Changing a minibinder against inosine/xanthosine triphosphatase

The target is inosine/xanthosine triphosphatase.

Target sequence: MHQVVCATTNPAKIQAILQAFHEIFGEGSCHIASVAVESGVPEQPFGSEETRAGARNRVANARRLLPEADFWVAIEAGIDGDSTFSWVVIENASQRGEARSATLPLPAVILEKVREGEALGPVMSRYTGIDEIGRKEGAIGVFTAGKLTRASVYHQAVILALSPFHNAVY

Starting binder sequence: SGIEIDGFIVTGRELRELQNGVHAYMVENGIVPENQTVTFLPVSLDKDRIVRLFAFYLRGKDLRVAVFDFNLDTKEVKLIARD

Modelled complex:
Amino acid sequence: MHQVVCATTNPAKIQAILQAFHEIFGEGSCHIASVAVESGVPEQPFGSEETRAGARNRVANARRLLPEADFWVAIEAGIDGDSTFSWVVIENASQRGEARSATLPLPAVILEKVREGEALGPVMSRYTGIDEIGRKEGAIGVFTAGKLTRASVYHQAVILALSPFHNAVY
Amino acid sequence: SGIEIDGFIVTGRELRELQNGVHAYMVENGIVPENQTVTFLPVSLDKDRIVRLFAFYLRGKDLRVAVFDFNLDTKEVKLIARD
């Protein structure tokens, strides 16, 4: 039984992490605790490195709070150029696995507001008229007409980040 | 080690007790099968040492949630709501 600490309280991220760990390690192999931790970067990170730093910081903070776990996992969303994406960071005692998610290009009108300092979630909520869309369908769900979901995009990235933990060649 | 909720501390040991107790309750009451992975998110803790938490689990591809109260002292589990 693996003890997993999920450094996010966002349901789409929780769903993706739960599904990925179940698929890679088997059903009933993990107990997952979700905790709120700070990212140490702006609410809306810009650039790949700032976004990755946010995810790494969440993992570090979760490890500090609950050091007796087997895995610590974080997902941090950010903007890189004209697109939204996320970094996934996973650590155990001795290894780190990381992966970027697929990217979604954003309309110029959305990017303009985000570059002026607004977080993508609130901008999308205002654009759609749907409260807290950033914790639900997100920009991904809205702009792909539901063909992709935040959870499915996060899930793919978590699967990729898990690669070092079940392949001895790493 | 531990987490802070509403100004109170839940230790790592108490969190594990919560996870084990709630999972056992969910299996015993047919909410999840014995080998189901569950994610536990504590959301509040009051002066009576009652933790309210969300328990997330998968039914096929669907994310389901159940809400529980867990007494850190008595280890009593109370189902509040489920999907």
């Amino acid at each position: 039984m693996h003890q997993v600490v999920c450094a996010t309280t966002n349901p789409a991220k929780i769903q993706a992490i739960l599904q990925a760990f179940h698929e890679i390690f088997g059903e009933g192999s993990c107990h997952i605790a979700s905790v709120a931790v700070e990212s140490g970067v702006p609410e809306q990170p810009f650039g790949s490195e700032e976004t990755r730093a946010g995810a790494r910081n969440r993992v570090a903070n979760a490890r500090r709070l609950l050091p007796e776990a087997d895995f610590w996992v974080a997902i941090e969303a950010g903007i890189d150029g004209d697109s939204t994406f996320s970094w996934v960071v996973i650590e155990n005692a001795s290894q780190r696995g990381e992966a970027r998610s697929a990217t979604l290009p954003l309309p110029a009108v959305i990017l303009e507001k985000v570059r002026e300092g607004e977080a993508l979630g609130p901008v999308m909520s205002r654009y759609t008229g749907i409260d807290e869309i950033g914790r639900k369908e997100g920009a991904i769900g809205v702009f792909t007409a539901g063909k992709l979901t935040r959870a499915s995009v996060y899930h793919q990235a978590v699967i990729l980040a898990l690669s070092p933990f079940h392949n001895a060649v790493y | 080690s531990g987490i802070e909720i509403d100004g109170f501390i839940v230790t790592g040991r108490e969190l594990r007790e919560l996870q084990n107790g709630v999972h056992a309750y969910m299996v015993e009451n047919g909410i999840v099968p014995e080998n189901q992975t569950v994610t536990f998110l504590p959301v509040s803790l009051d002066k009576d040492r009652i933790v309210r938490l969300f328990a997330f689990y998968l039914r096929g591809k669907d994310l389901r949630v159940a809400v529980f109260d867990f007494n850190l002292d008595t280890k009593e589990v109370k189902l509040i709501a489920r999907d």

Every structure and binding outcome described here is computed, and none is measured.

The first mutant carries Gly2→Ser. In the starting design, which is the baseline until a mutant improves on it, Gly2 lies in the binder's first strand and makes a backbone-to-backbone hydrogen bond with target Leu65. Is predicted binding diminished in this mutant?

Result: Yes, it is greatly diminished, and Gly2 stays. The mutant cannot be placed on the target with confidence, so its contacts are unknown. Serine has the backbone groups needed for the same hydrogen bond, which suggests that the site either lacks room for a side chain or needs a backbone shape that glycine adopts more easily.

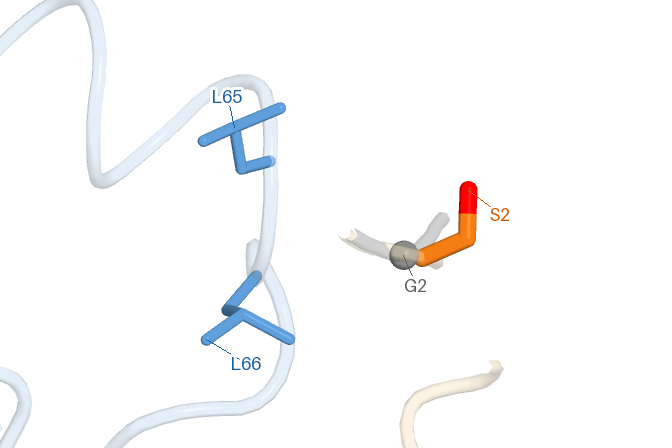
Gly2→Ser beside target Leu65 and Leu66, with the old residue in gray, the new side chain in orange and the target's residues in blue. Each close-up shows one of several predicted models, with close polar atoms joined by dashes; the text counts only contacts that most of the models share.

Arg16, in the binder's first helix, forms a salt bridge with target Glu68. Does Arg16→Asn strengthen the binder's predicted hold on the target?

Result: No, predicted binding gets weaker, and the change is set aside. No reliable bound arrangement emerges. Asparagine is neutral and much shorter than arginine, so the likely cost is the loss of a positive charge that can reach the glutamate.

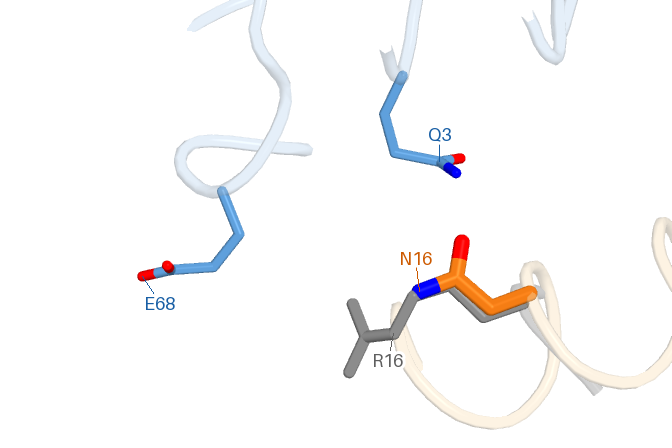
Arg16→Asn with target Gln3 and Glu68.

Leu58, in the binder's fourth strand, rests against Leu18 and Gln19 on a target helix. Suppose I drop Leu58→Gly from the panel. Would I miss a better predicted binder?

Result: No, drop it; computed binding declines sharply. Where the mutant would sit on the target is uncertain. Glycine removes the nonpolar side chain that covers target Leu18 and also makes a strand more flexible, and either effect could contribute.

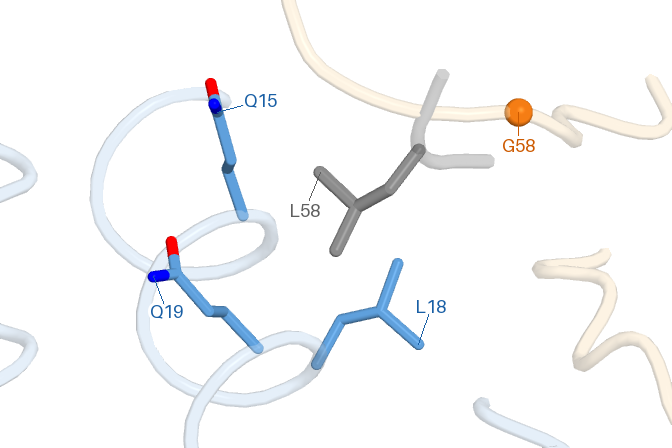
Leu58→Gly with target Gln15, Leu18 and Gln19.

Ile9 belongs to the binder's second strand and has no consistent contact with the target. True or false: the Ile9→Phe mutant is predicted to outperform the baseline in binding.

Result: True, it is predicted to bind better, and this mutant becomes the baseline. Phe9 has no consistent target contact either, so the contacts do not explain the gain. The larger aromatic side chain might help the binder's own fold, but that is conjecture.

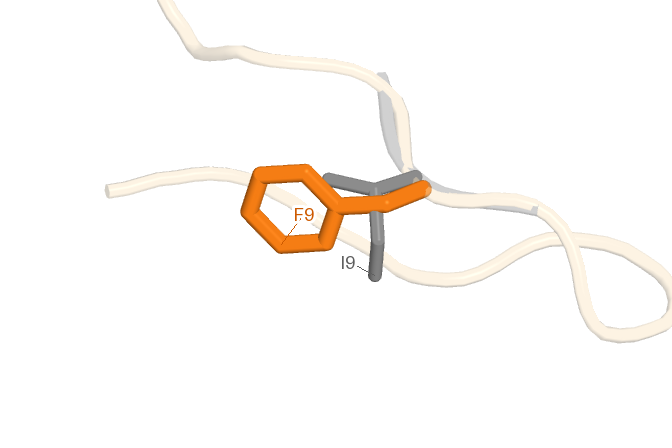
Ile9→Phe, with no target residue near enough to be drawn.

Ile3, in the binder's first strand, nestles against target Val35, Leu65 and Leu66. I need predicted binding at least as good as the baseline's. Does Ile3→Tyr clear that bar?

Result: No, its predicted binding falls far short, and Ile3 stays. The modelled complex is too uncertain to show new contacts. These target residues form a nonpolar patch that suits a compact hydrocarbon side chain, and tyrosine's long ring and polar hydroxyl probably fit it poorly.

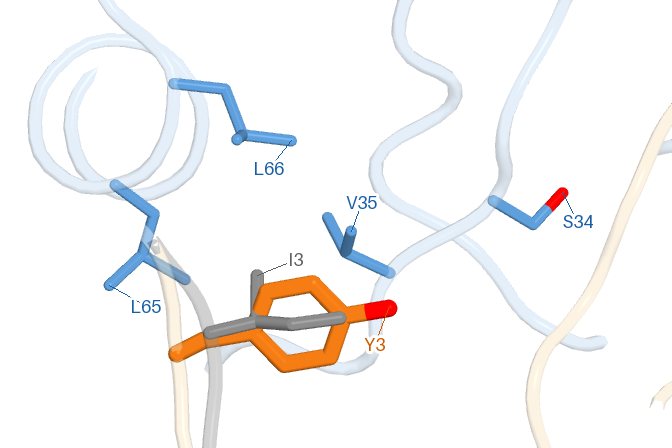
Ile3→Tyr with target Ser34, Val35, Leu65 and Leu66.

His23 sits in the binder's first helix and makes no lasting contact with the target in the baseline. Good or bad for predicted binding: His23→Thr?

Result: Bad, by a large computed margin, so His23 is retained. Thr23 makes no lasting target contact either, and the contacts leave the loss unexplained. One possibility is that threonine, which branches close to the backbone and tends to be unfavorable in helices, disturbs this part of the binder.

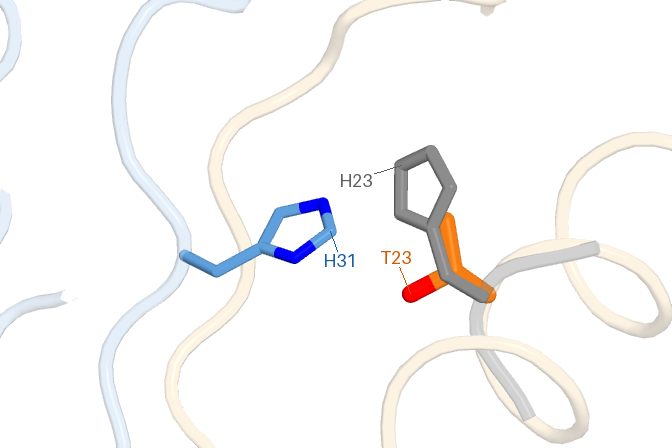
His23→Thr with target His31.

Leu15, also in the binder's first helix, leans on target Leu66. Is modelled binding diminished in the Leu15→Glu mutant?

Result: Yes, it is severely diminished, and the baseline stands. The mutant finds no dependable position on the target. Two leucines can shield each other from water, whereas a glutamate in the same place would have to shed water with no positive partner on Leu66 to compensate. That penalty is a plausible cause.

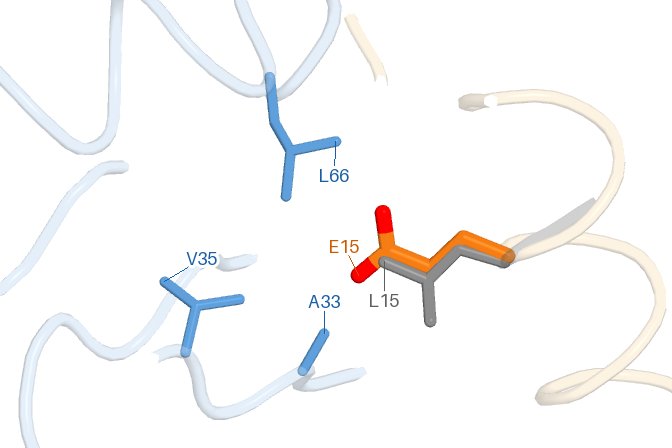
Leu15→Glu, laid onto the earlier design's pose, with target Ala33, Val35 and Leu66.

The change Gly2→Trp falls in the binder's first strand, where the glycine backbone is hydrogen-bonded to that of target Leu65. Is it expected to strengthen the binder's grip?

Result: No, binding is expected to get much weaker, and glycine is kept. There is no trustworthy bound structure to inspect. Since small serine and bulky tryptophan both fare badly, the simplest inference is that this position depends on glycine's minimal size or its backbone freedom.

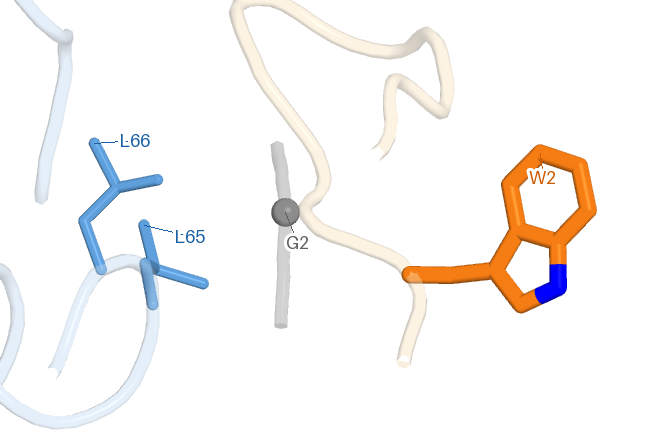
Gly2→Trp, superimposed on the earlier design's pose, with target Leu65 and Leu66.

Gly2→Ser now comes up on the baseline containing Phe9, where binder Gly2 still has its backbone hydrogen bond with target Leu65. Would leaving this mutant off the panel mean missing a better predicted binder?

Result: No, leave it off; predicted binding again declines steeply, and the binder's placement is again unresolved. Whatever Phe9 contributes, it does not appear to relax the preference for glycine at position 2.

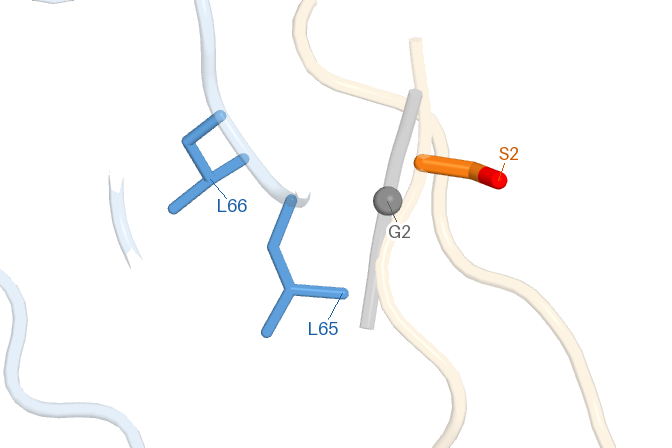
Gly2→Ser with target Leu65 and Leu66.

Leu58→Trp replaces the binder's fourth-strand leucine that lies against target Leu18 and Gln19. True or false: this mutant would beat the baseline in computed binding.

Result: False, it is computed to underperform badly, so Leu58 remains. Its contacts cannot be assigned with confidence. Tryptophan offers plenty of nonpolar surface but may be too bulky to sit against the target helix. Together with the glycine mutant, it points to a need for a side chain of intermediate size.

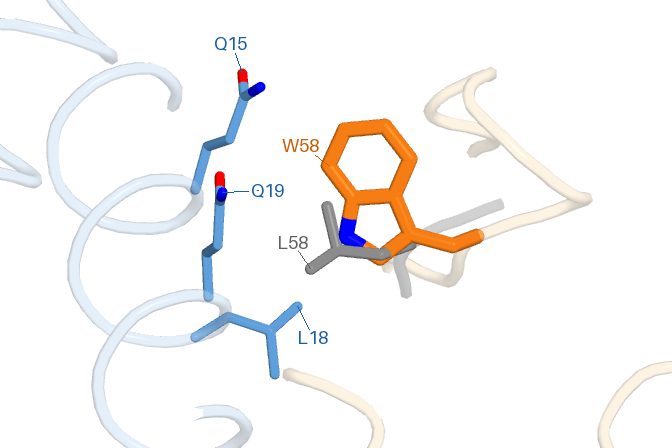
Leu58→Trp, overlaid on the earlier design's pose, with target Gln15, Leu18 and Gln19.

Ile3→Thr alters the binder's first-strand residue that touches target Val35, Leu65 and Leu66. If I require predicted binding that at least equals the baseline's, does this mutant qualify?

Result: No, the prediction falls well below that bar, and the change is discarded. No convincing bound arrangement is found. Threonine keeps isoleucine's branching but is smaller and carries a hydroxyl. With tyrosine also disfavored, the patch seems to need both a close fit and a nonpolar surface.

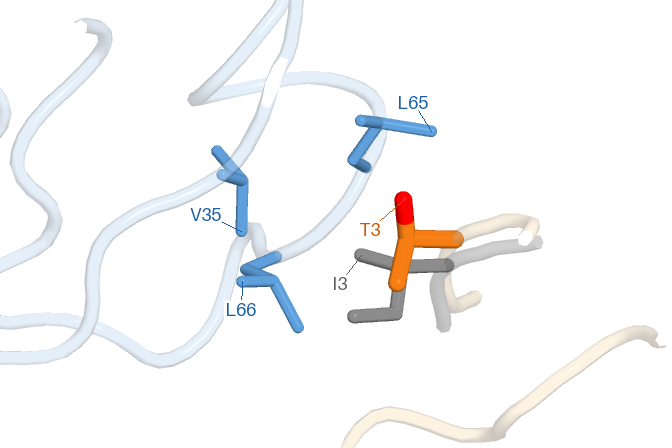
Ile3→Thr with target Val35, Leu65 and Leu66.

The binder's own Gln19, in its first helix, only grazes target Gln3, His31, Ile32 and Ala33. Is Gln19→Lys good or bad for modelled binding?

Result: Bad; modelled binding is far poorer, and the baseline is unchanged. The mutant's position on the target is unreliable. Lysine may bring a positive charge into a partly enclosed spot where none of these target residues offers a negative one. Even a position with light contacts can be sensitive to change.

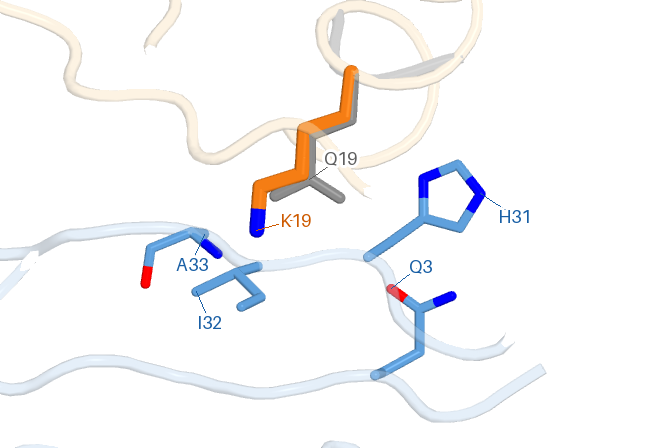
Binder Gln19→Lys, laid onto the earlier design's pose, with target Gln3, His31, Ile32 and Ala33.

Thr39 lies in the binder's third strand, between residues that pair with a target strand through their backbones, and it touches target Ile14 and Ile32. Is predicted binding diminished in the Thr39→Val mutant?

Result: No, it is greatly enhanced, and the baseline now carries both Phe9 and Val39. The valine keeps the contacts with target Ile14 and Ile32 and adds Leu18. It has nearly the shape of threonine, with a methyl in place of the hydroxyl, so it probably suits this nonpolar cluster without the cost of burying a polar group.

Contacts shift elsewhere too. Binder Gln19 and His23 now lie against target His31, and His23 also forms a hydrogen bond with it. The backbone of binder Asn35 loses its hydrogen bond to target Gly28, and that of binder Lys61 loses its bond to target Gln15. Some of the gain may therefore come from the binder settling differently.

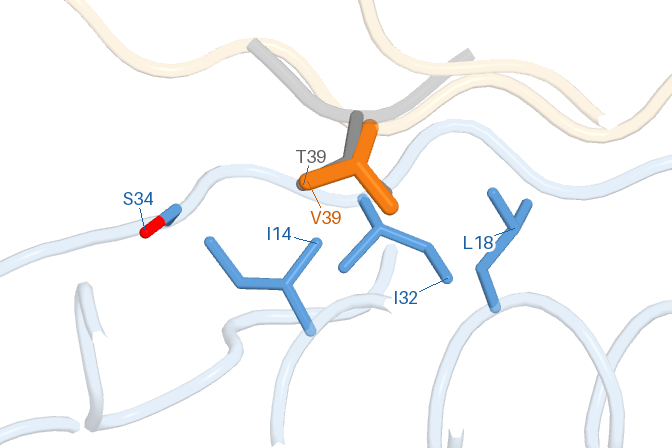
Thr39→Val with target Ile14, Leu18, Ile32 and Ser34.

Gly12, in the binder's first helix, makes only glancing contact with target Leu66. Does Gly12→Gln tighten the binder's computed hold?

Result: No, computed binding stays roughly where it is, and the change is not carried forward. Gln12 lies against target Leu66 and Glu68 and hydrogen-bonds to the Glu68 backbone. Binder Arg16 gains a bond to that backbone too, while binder Gln19 loses its contact with target His31. The new bonds may do little more than replace bonds to water, or the gains and the loss may cancel.

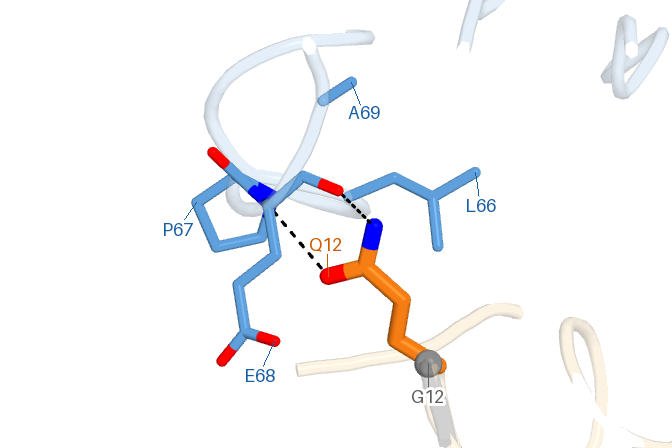
Gly12→Gln with target Leu66, Pro67, Glu68 and Ala69.

Leu58→Ser swaps out the binder's fourth-strand leucine, which meets target Leu18 and Gln19. If I strike it from the panel, do I lose a better predicted binder?

Result: No, strike it; predicted binding declines. Ser58 only brushes those two target residues. Binder Gln19 and His23 lose their contacts with target His31, including the hydrogen bond, while binder Asn35 gains contact with target Glu27 and recovers its backbone bond to Gly28. Serine is probably too small and polar to cover the helix surface. The drop is milder than with glycine or tryptophan, but the baseline differs, so the three cannot be ranked directly.

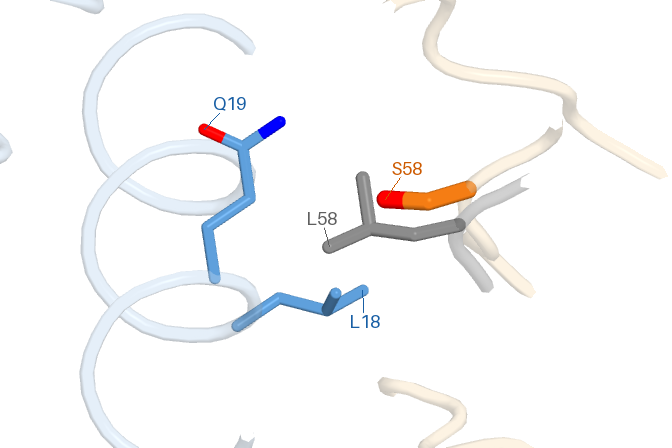
Leu58→Ser with target Leu18 and Gln19.

In the present baseline, Gln19 of the binder's first helix rests on target His31. True or false: the Gln19→Met mutant is expected to bind better than the baseline.

Result: False, the two are expected to roughly tie, and glutamine stays. Met19 touches target His31 and Ala33, and binder Asn20 gains a hydrogen bond to His31, with no clear net benefit. Methionine and glutamine are both flexible and uncharged, which fits the idea that lysine's charge is the difficulty, although lysine is tested on an earlier baseline.

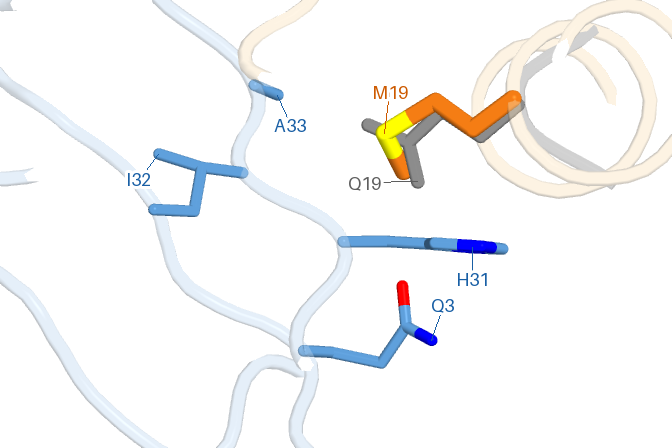
Binder Gln19→Met with target Gln3, His31, Ile32 and Ala33.

Arg82, in the binder's sixth strand, has no persistent contact with the target. I need a binder predicted to be no worse than the baseline. Does Arg82→Ile meet that standard?

Result: Yes, it about matches the baseline in predicted binding, though it does not replace it. Ile82 likewise has no persistent target contact. Binder Thr37 loses its contact with target Leu18 at no evident cost. Position 82 probably tolerates the change because it lies outside the interface.

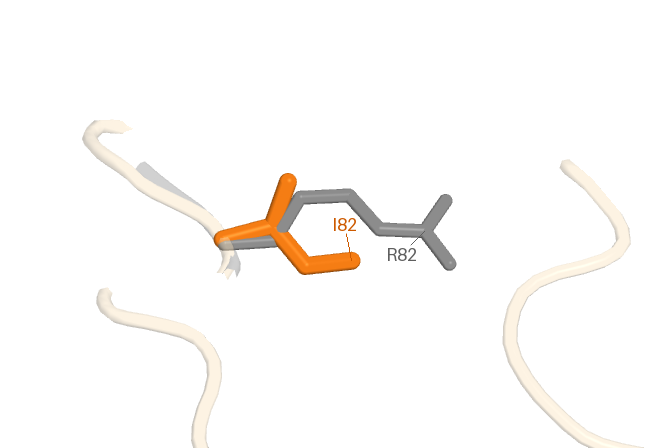
Arg82→Ile, with no target residue close enough to appear.

The best design overall carries Ile9→Phe and Thr39→Val. It is predicted to bind far better than the starting design, and its interface is modelled with confidence.

Final binder sequence: SGIEIDGFFVTGRELRELQNGVHAYMVENGIVPENQTVVFLPVSLDKDRIVRLFAFYLRGKDLRVAVFDFNLDTKEVKLIARD

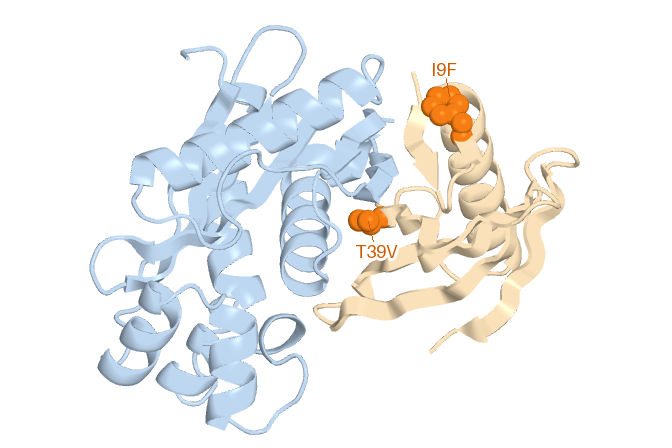
The whole final complex, with the target in pale blue, the binder in pale orange and the side chains from Ile9→Phe and Thr39→Val as orange spheres.

The predictions favor a binder that pairs a strand with the target's and sets well-fitted nonpolar side chains around it. Binder Val38 and Phe40 supply backbone hydrogen bonds along target Cys30, Ile32 and Ser34, and binder Thr37 bonds to target His22 and the Cys30 backbone. At position 39, valine is strongly preferred to threonine against target Ile14, Leu18 and Ile32. Along the target helix, position 58 favors a medium-sized nonpolar side chain, with leucine preferred to glycine, serine and tryptophan. Binder Leu41, Phe56 and Leu63 add further contacts, though no mutant tests them.

Around target Leu65 and Leu66, the predictions favor glycine at binder position 2 and the hydrocarbon side chains of Ile3 and Leu15, with the long, positive Arg16 reaching target Glu68. Beside target His31, they favor histidine at binder position 23 and an uncharged glutamine or methionine at 19. Phe9 helps for reasons the contacts do not reveal. The changes to avoid are those that add a side chain at position 2, bring polar or charged groups onto the nonpolar patches, overfill or empty a leucine-sized site, remove the salt bridge, or put lysine at 19 or threonine at 23. Extra contacts alone, as with Gln12 and Met19, need not improve predicted binding.